The target was a phage protein from Bacillota, with this sequence: MLKQKTVKINGKEFTIQRIPFKSYMDMIDRHSNKYGILMKSPYIEELFKHCVINPKIKMSDFDDDFETAGKLVNEIESFLQTKVNPSSSEKESKE

The starting binder was this nanobody, numbered sequentially along its chain: QVQLVESGGGLVQPGGSLRLSCAASGFILIFYAVNWYRQVPGQGLEWVTSIRLTGITNYADSVKGRFTVSRDNPKSTVSLQMNSLKPEDTGVYYCMARSAGLSSDGHWGQGTQVTVSS

Here is the predicted structure of the unmutated complex.
């Protein structure tokens, strides 16, 4: 089971999950042009689909709340790019 | 300190070779796409090559087949092997590290001079 955590953003809770390292690298390169410039919309859409477990969301859910969407992406990217403890089994039930 | 530093420039005769290096410190290069640009005298910046996170490379037509970009993530370096150099390759070469995620952060090196002349 991939590691998960719960974050609270502007009063809303999200359960986010890591994905395999290769999958994340491939996701970035798949949505980048030859200069390495990211196509933001398809990247964020795929990130939400694979990394946000609960609640189920889509980008249009944030049409009135750009700040929450931006903070959520930052939380996901930080979670994917940091080392997790080997004993993270204590996070079986997510808060 | 966040730094990106080029090295390996110099004076070389036409047909010669140089190997440029771009070394990162203070940040993790593995999450960055890296581009090489060159400033040719009297012209704007010209994109030369890129290497993305998984090692996918792209080259400008003017250098394709002569230049090879590579990355060494454990050493936090990117290298540009330049073969069959021509006078029109003369310029200041810059590496630029572009963040992979939504961050708009990029890091530029100071540049290294390459001069191809008889």
């Amino acid at each position: 089971m991939l590691k998960q955590k719960t974050v609270k953003i502007n009063g809303k809770e999200f359960t986010i999950q890591r994905i395999p390292f290769k999958s994340y690298m491939d996701m970035i390169d798949r949505h980048s042009n030859k200069y390495g410039i990211l196509m933001k919309s398809p990247y964020i859409e795929e990130l939400f689909k694979h990394c946000v477990i609960n609640p189920k969301i889509k980008m249009s859910d944030f049409d009135d709340d750009f700040e929450t969407a931006g903070k959520l992406v930052n939380e996901i990217e930080s979670f994917l790019q940091t080392k997790v403890n080997p004993s993270s089994s204590e996070k079986e039930s997510k808060e | 300190q966040v730094q990106l530093v080029e090295s390996g420039g110099g004076l070389v005769q036409p047909g010669g070779s140089l190997r440029l290096s771009c070394a990162a410190s203070g940040f993790i290069l593995i999450f960055y796409a890296v581009n090489w640009y060159r400033q040719v005298p009297g012209q704007g910046l010209e994109w030369v090559t890129s290497i993305r996170l998984t090692g996918i490379t792209n080259y400008a037509d003017s250098v394709k087949g002569r230049f090879t970009v590579s990355r060494d993530n454990p050493k936090s370096t990117v290298s540009l092997q330049m073969n069959s150099l021509k006078p029109e390759d003369t310029g200041v070469y810059y590496c630029m590290a572009r963040s992979a995620g939504l961050s708009s952060d990029g890091h530029w090196g100071q540049g290294t001079q390459v001069t191809v002349s008889s």

All structures and binding outcomes here are predictions from modelled interfaces, not measurements.

With Arg52Asn/Arg98Met introduced, the binder's predicted affinity fell sharply. In the parent, the best design so far, Arg52 of CDR2 hydrogen-bonded to the backbone of target Asp29, Ser32 and Asn33, while Arg98 of CDR3 lay against target Ile37. Asparagine is probably too short to span that backbone, but the candidate could not be placed reliably on the target, and neither edit was isolated.

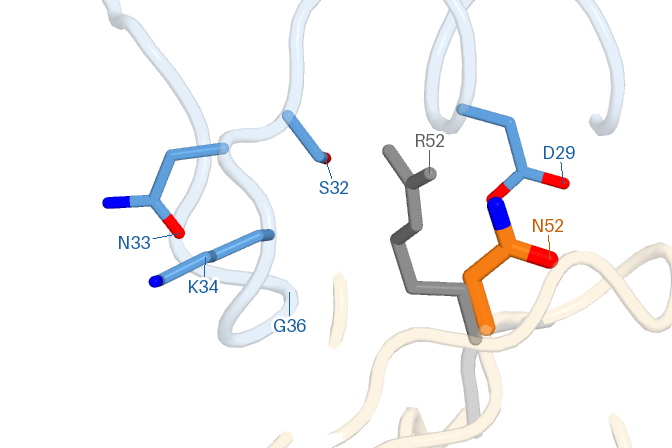
Arg52Asn beside target Asp29, Ser32 and Asn33, with the old side chain gray, the new one orange and target residues blue. Only one of the repeated predictions is pictured each time, with dashes for its possible hydrogen bonds; some don't hold up in repeat predictions, and the text doesn't count them.

The Arg52Glu/Leu102Ile candidate was predicted to bind far less tightly than the parent. Its binding position was uncertain. Glutamate cannot donate arginine's hydrogen bonds and would bring negative charge near target Asp29. In CDR3, Leu102 had nestled among target Lys40, Tyr43, Ile44 and Val73; isoleucine keeps that nonpolar character, so the charge reversal seemed the likelier cause.

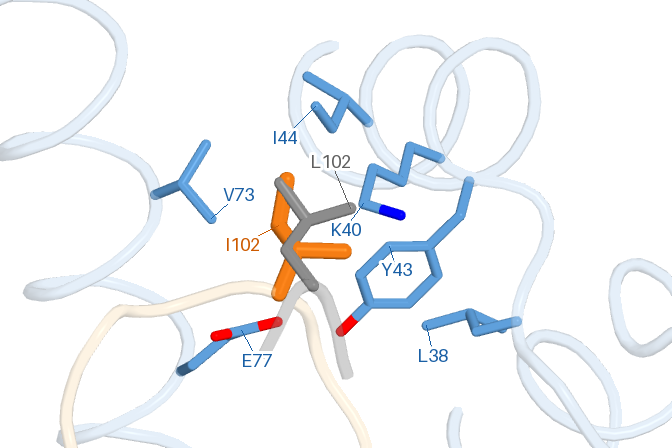
Leu102Ile among target Lys40, Tyr43, Ile44 and Val73.

Carrying Leu53Ile/Ile56Phe, the binder formed a much weaker modelled interaction than the parent. In CDR2, Leu53 had rested on target Met25 and Ile28, its backbone bonded to target Asp29, which the binder's Ile56 only grazed. A branch nearer the backbone or a bulky ring might have unseated the loop from the target helix, though no dependable complex emerged to show it.

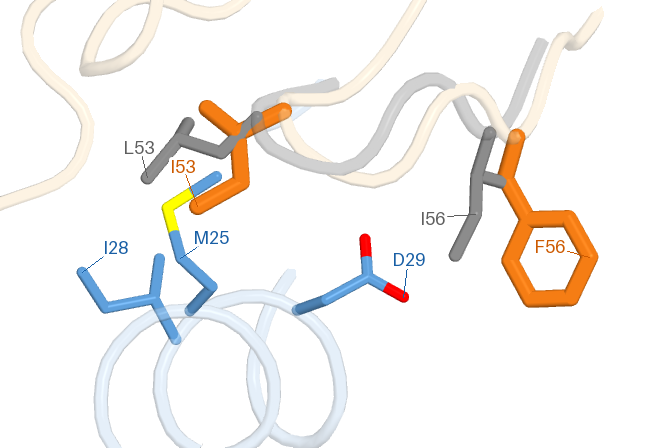
Leu53Ile/Ile56Phe near target Met25, Ile28 and Asp29.

With Leu53Phe/Leu102Tyr introduced, computed affinity dropped steeply. The binder's leucines had fitted separate nonpolar patches, one at target Met25 and Ile28, the other around target Tyr43, Ile44 and Val73. Aromatic rings are larger and stiffer, and either might have overfilled its site. The model found no convincing arrangement for this candidate.

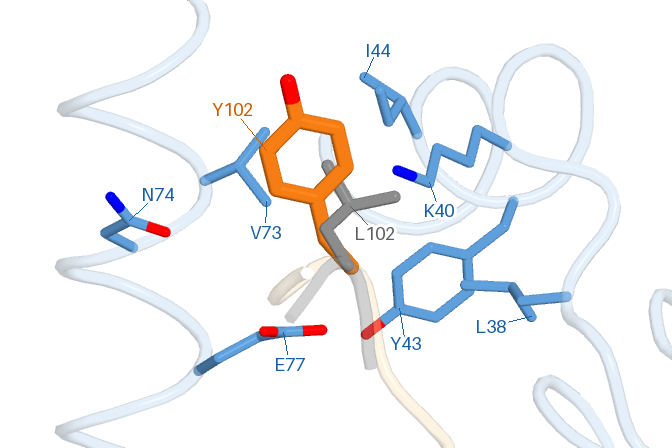
Leu102Tyr with target Lys40, Tyr43, Ile44, Val73 and Glu77.

The Ile30Val/Ala33Arg candidate was expected to bind far more weakly than the parent. In CDR1, Ile30 had touched target Phe21, and Ala33 had just brushed Tyr35 and Gly36 of a target loop. The new contacts could not be trusted, but fitting a long, charged arginine into an alanine's space seemed more disruptive than trimming isoleucine by a carbon.

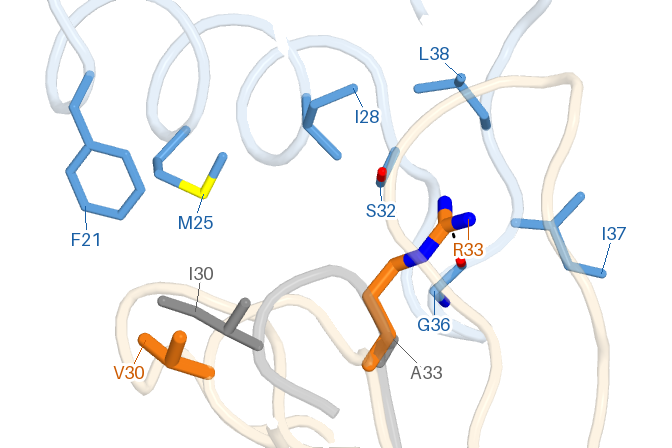
Ile30Val/Ala33Arg with target Phe21, Met25, Ile28 and Gly36.

Carrying Asn58Tyr, the binder made a weaker predicted interaction than the parent. This CDR2 position leaned on target Lys34 both before and after, and the binder's Arg52 even gained a salt bridge to target Asp29 and packing against target Asp29 and Ser32. The small amide was preferred to the ring, but the contacts did not explain why.

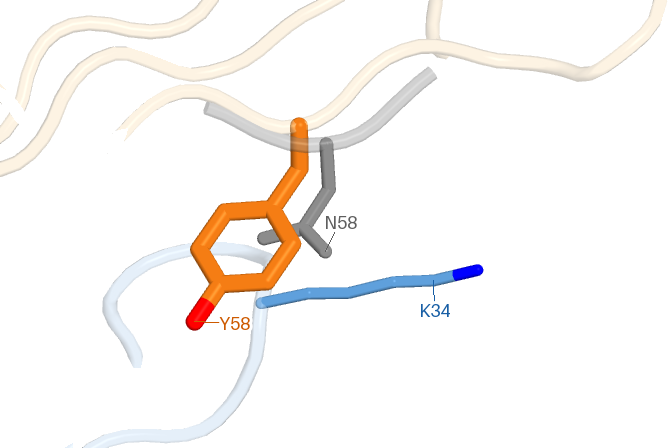
Asn58Tyr next to target Lys34.

With Gly101Arg/Leu102Val introduced, predicted affinity rose. Gly101 in CDR3 had scarcely reached the target. Arg101 stretched along a target helix, forming a salt bridge with Glu77, hydrogen-bonding to Asn74 and Ser78, and lying against Glu77 and Gln81. Val102 kept leucine's packing partners and its backbone bond to target Glu77. A long, positive hydrogen-bond donor suits this polar, acidic patch and plausibly helped, although the edits were not tested apart. This candidate became the parent.

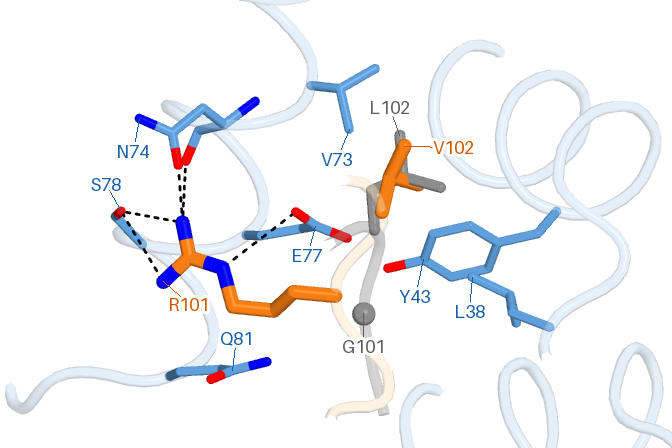
Gly101Arg/Leu102Val with target Tyr43, Val73, Asn74, Glu77, Ser78 and Gln81.

The Ile30Val/Ile56Thr candidate was modelled as binding less tightly than its new parent. Val30 still met target Phe21, and Thr56, like isoleucine, only skimmed target Asp29. Nearby, however, binder Arg52, Leu53 and Thr54 lost backbone-mediated hydrogen bonds with Asp29, while Arg52 gained a salt bridge to it. This suggested that CDR2 had shifted, and that the charge pair did not repay the loss.

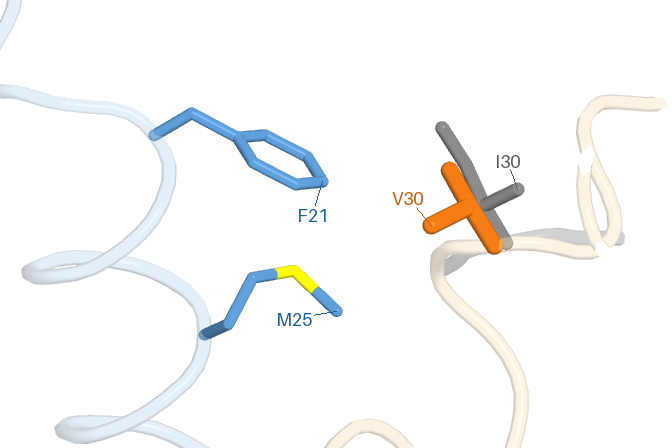
Ile30Val beside target Phe21 and Met25.

Carrying Ala100Trp/Arg101Thr, the binder had a far weaker computed interaction than the parent. Its placement was unresolved. Ala100 in CDR3 had sat against target Ile28, where tryptophan may have had no room. Threonine also lacks the reach and charge with which Arg101 had engaged target Glu77 and its neighbours, so either edit could have been costly.

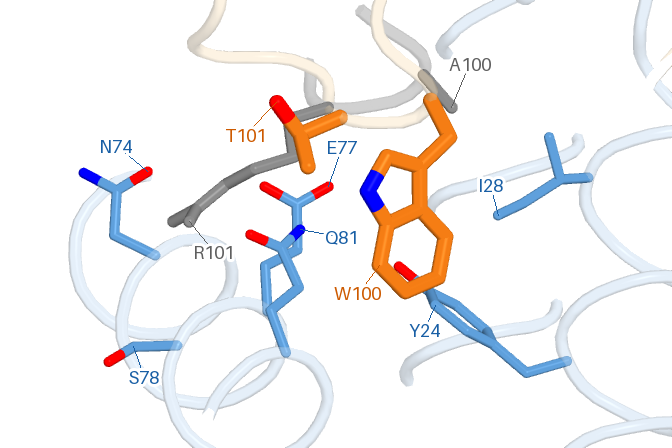
Ala100Trp/Arg101Thr with target Tyr24, Ile28, Glu77 and Gln81.

With Phe31Lys/Thr54Trp introduced, expected affinity fell a long way. Phe31 in CDR1 had been surrounded by target Phe21, Tyr24, Met25 and Gln81, a largely nonpolar setting ill suited to lysine's charge. Thr54 in CDR2 had touched target Met25 and hydrogen-bonded to target Asp29, and tryptophan exchanged its small hydroxyl for a large ring system. Both were plausible causes, but the candidate gave no reliable bound structure.

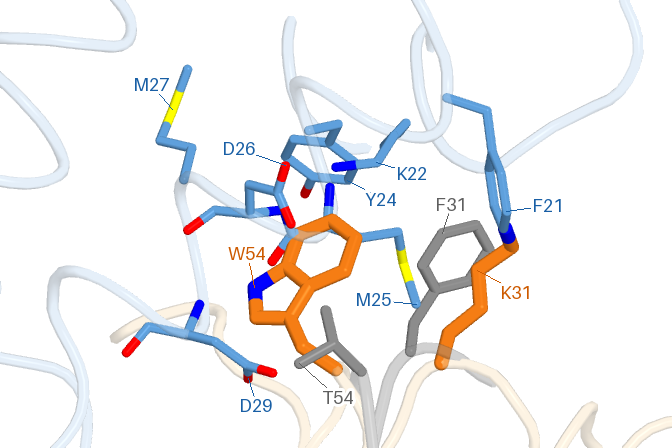
Phe31Lys/Thr54Trp laid onto the parent's pose, with target Phe21, Tyr24, Met25 and Asp29.

The Ile30Val/Gly106Glu candidate was predicted to bind more tightly than the parent. Val30 stayed against target Phe21, and position 106 in CDR3 made no lasting target contact in either form. Elsewhere, binder Arg101 and the backbone of Ala100 gained hydrogen bonds to target Gln81, Arg101 let go of target Asn74, and binder Asn35 settled against target Tyr35. Replacing a flexible glycine may have adjusted CDR3, but neither edit could be credited alone. Both were carried forward.

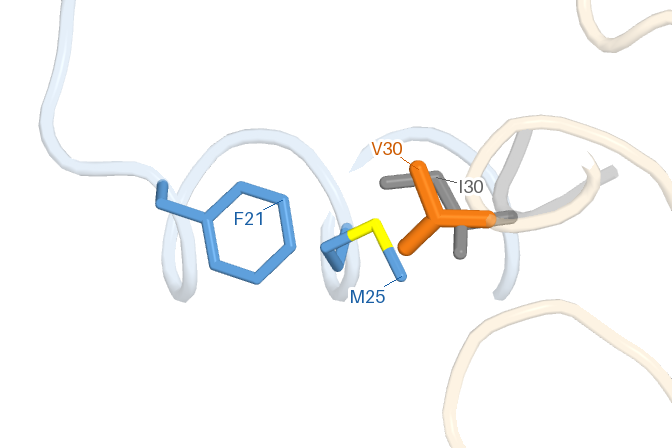
Ile30Val with target Phe21 and Met25.

Carrying Leu29Phe/Ile56Thr, the binder formed a much weaker predicted interaction than the parent. Binder position 29 in CDR1 had no stable target contact before or after, and position 56 remained at the fringe of target Asp29. Yet binder Asn35 lost its packing with target Tyr35, Arg52 its packing with target Asp29, and Ala100 its backbone bond to target Gln81. The edits may have altered loop shape, since their own contacts did not explain so large a drop.

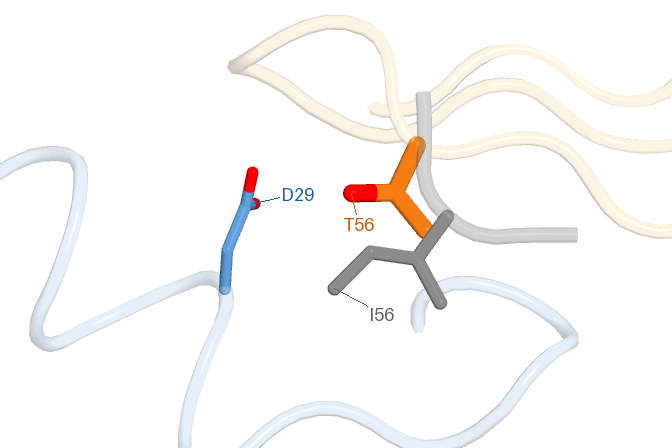
Ile56Thr near target Asp29.

With Asp105Val introduced, modelled affinity rose. Neither side chain at this CDR3 position held on to the target, but binder Arg101 regained a hydrogen bond to target Asn74. The benefit was presumably indirect: removing a negative charge, or adding a branched residue, may have helped position the loop. This candidate became the parent.

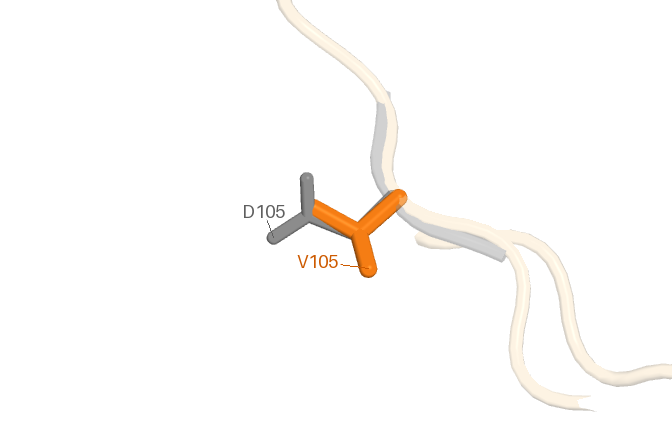
Asp105Val, with no target residue close enough to be drawn.

The Leu53Gly/Arg98Glu candidate was computed to bind less tightly than the parent. Gly53 hardly reached target Met25, and lost both leucine's packing with target Ile28 and its backbone bond to target Asp29. Glu98 still lay against target Ile37 but lacked arginine's hydrogen bond to the backbone of target Tyr35. Contacts gained elsewhere, including a salt bridge from binder Arg52 to target Asp29, apparently did not compensate.

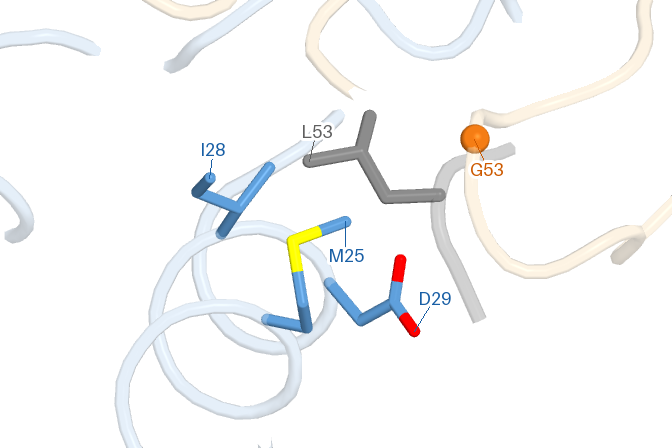
Leu53Gly with target Met25, Ile28 and Asp29.

Carrying Arg52Phe/Val102Gly, the binder was expected to interact far more weakly than the parent. Phe52 covered target Asp29, Ser32, Lys34 and Gly36 but could not reproduce arginine's hydrogen bonds to the target backbone. Gly102 kept the backbone bond to target Glu77, while losing the one to target Lys40 and all of valine's packing. The candidate had probably surrendered a polar anchor and a nonpolar one together.

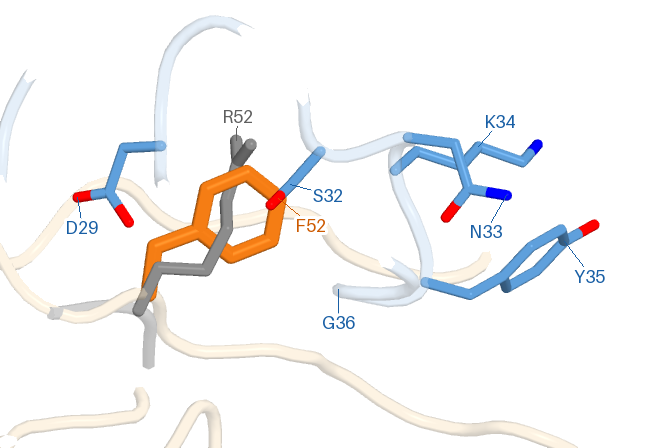
Arg52Phe against target Asp29, Ser32, Lys34 and Gly36.

With Arg52Ala/Leu53Met introduced, predicted affinity fell. Ala52 retained only a glancing contact with target Asp29. Met53 still covered target Met25 and Ile28, but both it and binder Thr54 lost their backbone bonds to Asp29, and CDR1 lost some packing with target Phe21 and Tyr24. Nonpolar contact alone seemed insufficient to keep CDR2 fully seated.

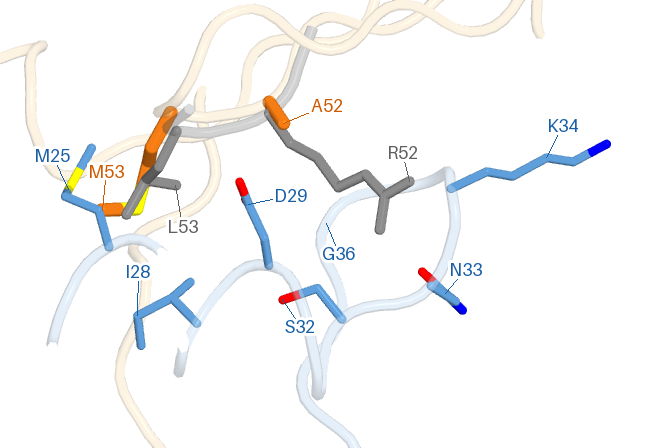
Arg52Ala/Leu53Met with target Met25, Ile28, Asp29 and Ser32.

The Ser50Gln/Thr54Trp candidate was predicted to bind far less tightly than the parent. In CDR2, Ser50 had hydrogen-bonded to the backbone of target Lys34, and Thr54 to target Asp29. Both small hydroxyl residues gave way to larger ones, so crowding was a reasonable inference, though the model settled on no credible binding position.

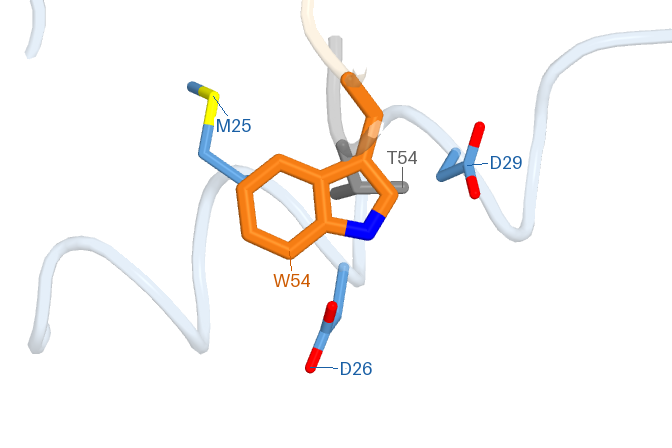
Thr54Trp beside target Met25, Asp26 and Asp29.

The best design carried Ile30Val/Gly101Arg/Leu102Val/Asp105Val/Gly106Glu. Its interface was modelled with confidence, and it was predicted to bind far better than the starting nanobody.

Its sequence was: QVQLVESGGGLVQPGGSLRLSCAASGFILVFYAVNWYRQVPGQGLEWVTSIRLTGITNYADSVKGRFTVSRDNPKSTVSLQMNSLKPEDTGVYYCMARSARVSSVEHWGQGTQVTVSS

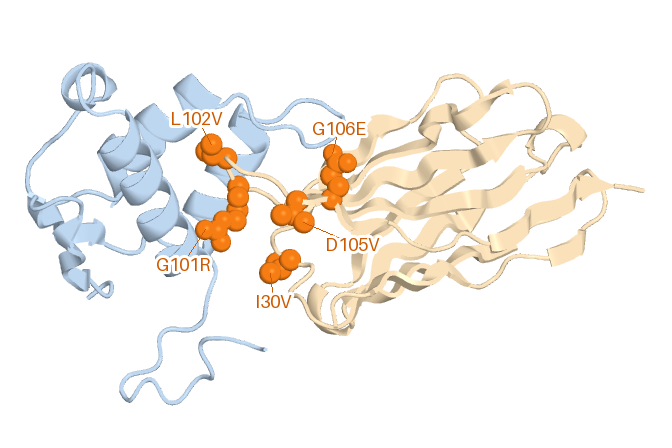
The whole final complex, with the target pale blue, the binder pale orange and side chains that differ from the start as orange spheres.

For this target, the predictions favored nonpolar binder side chains of fitting size: Phe31 among target Phe21, Tyr24 and Met25, with Val30 alongside; Leu53 and the small Ala100 on target Ile28; and Val102 against target Tyr43, Ile44 and Val73. They also favored well-placed hydrogen-bond donors: Arg52 and Thr54 around target Asp29; Asn35, Ser50 and Arg98 along the backbone of target Lys34 and Tyr35; and Arg101 on the target helix bearing Glu77. Away from direct contact, valine was preferred to aspartate at binder position 105.

The predictions disfavored tyrosine at binder position 58, along with candidates that replaced Arg52, put a charge at 31 or 33, stripped 53 or 102 to glycine, placed threonine at 56 or 101, or added aromatic bulk at 29, 53, 54, 56, 100 or 102. Apart from position 58, those warnings came from paired edits, so each is less certain on its own. A new salt bridge from Arg52 to target Asp29 never sufficed; the favored designs kept the backbone hydrogen bonds around that residue.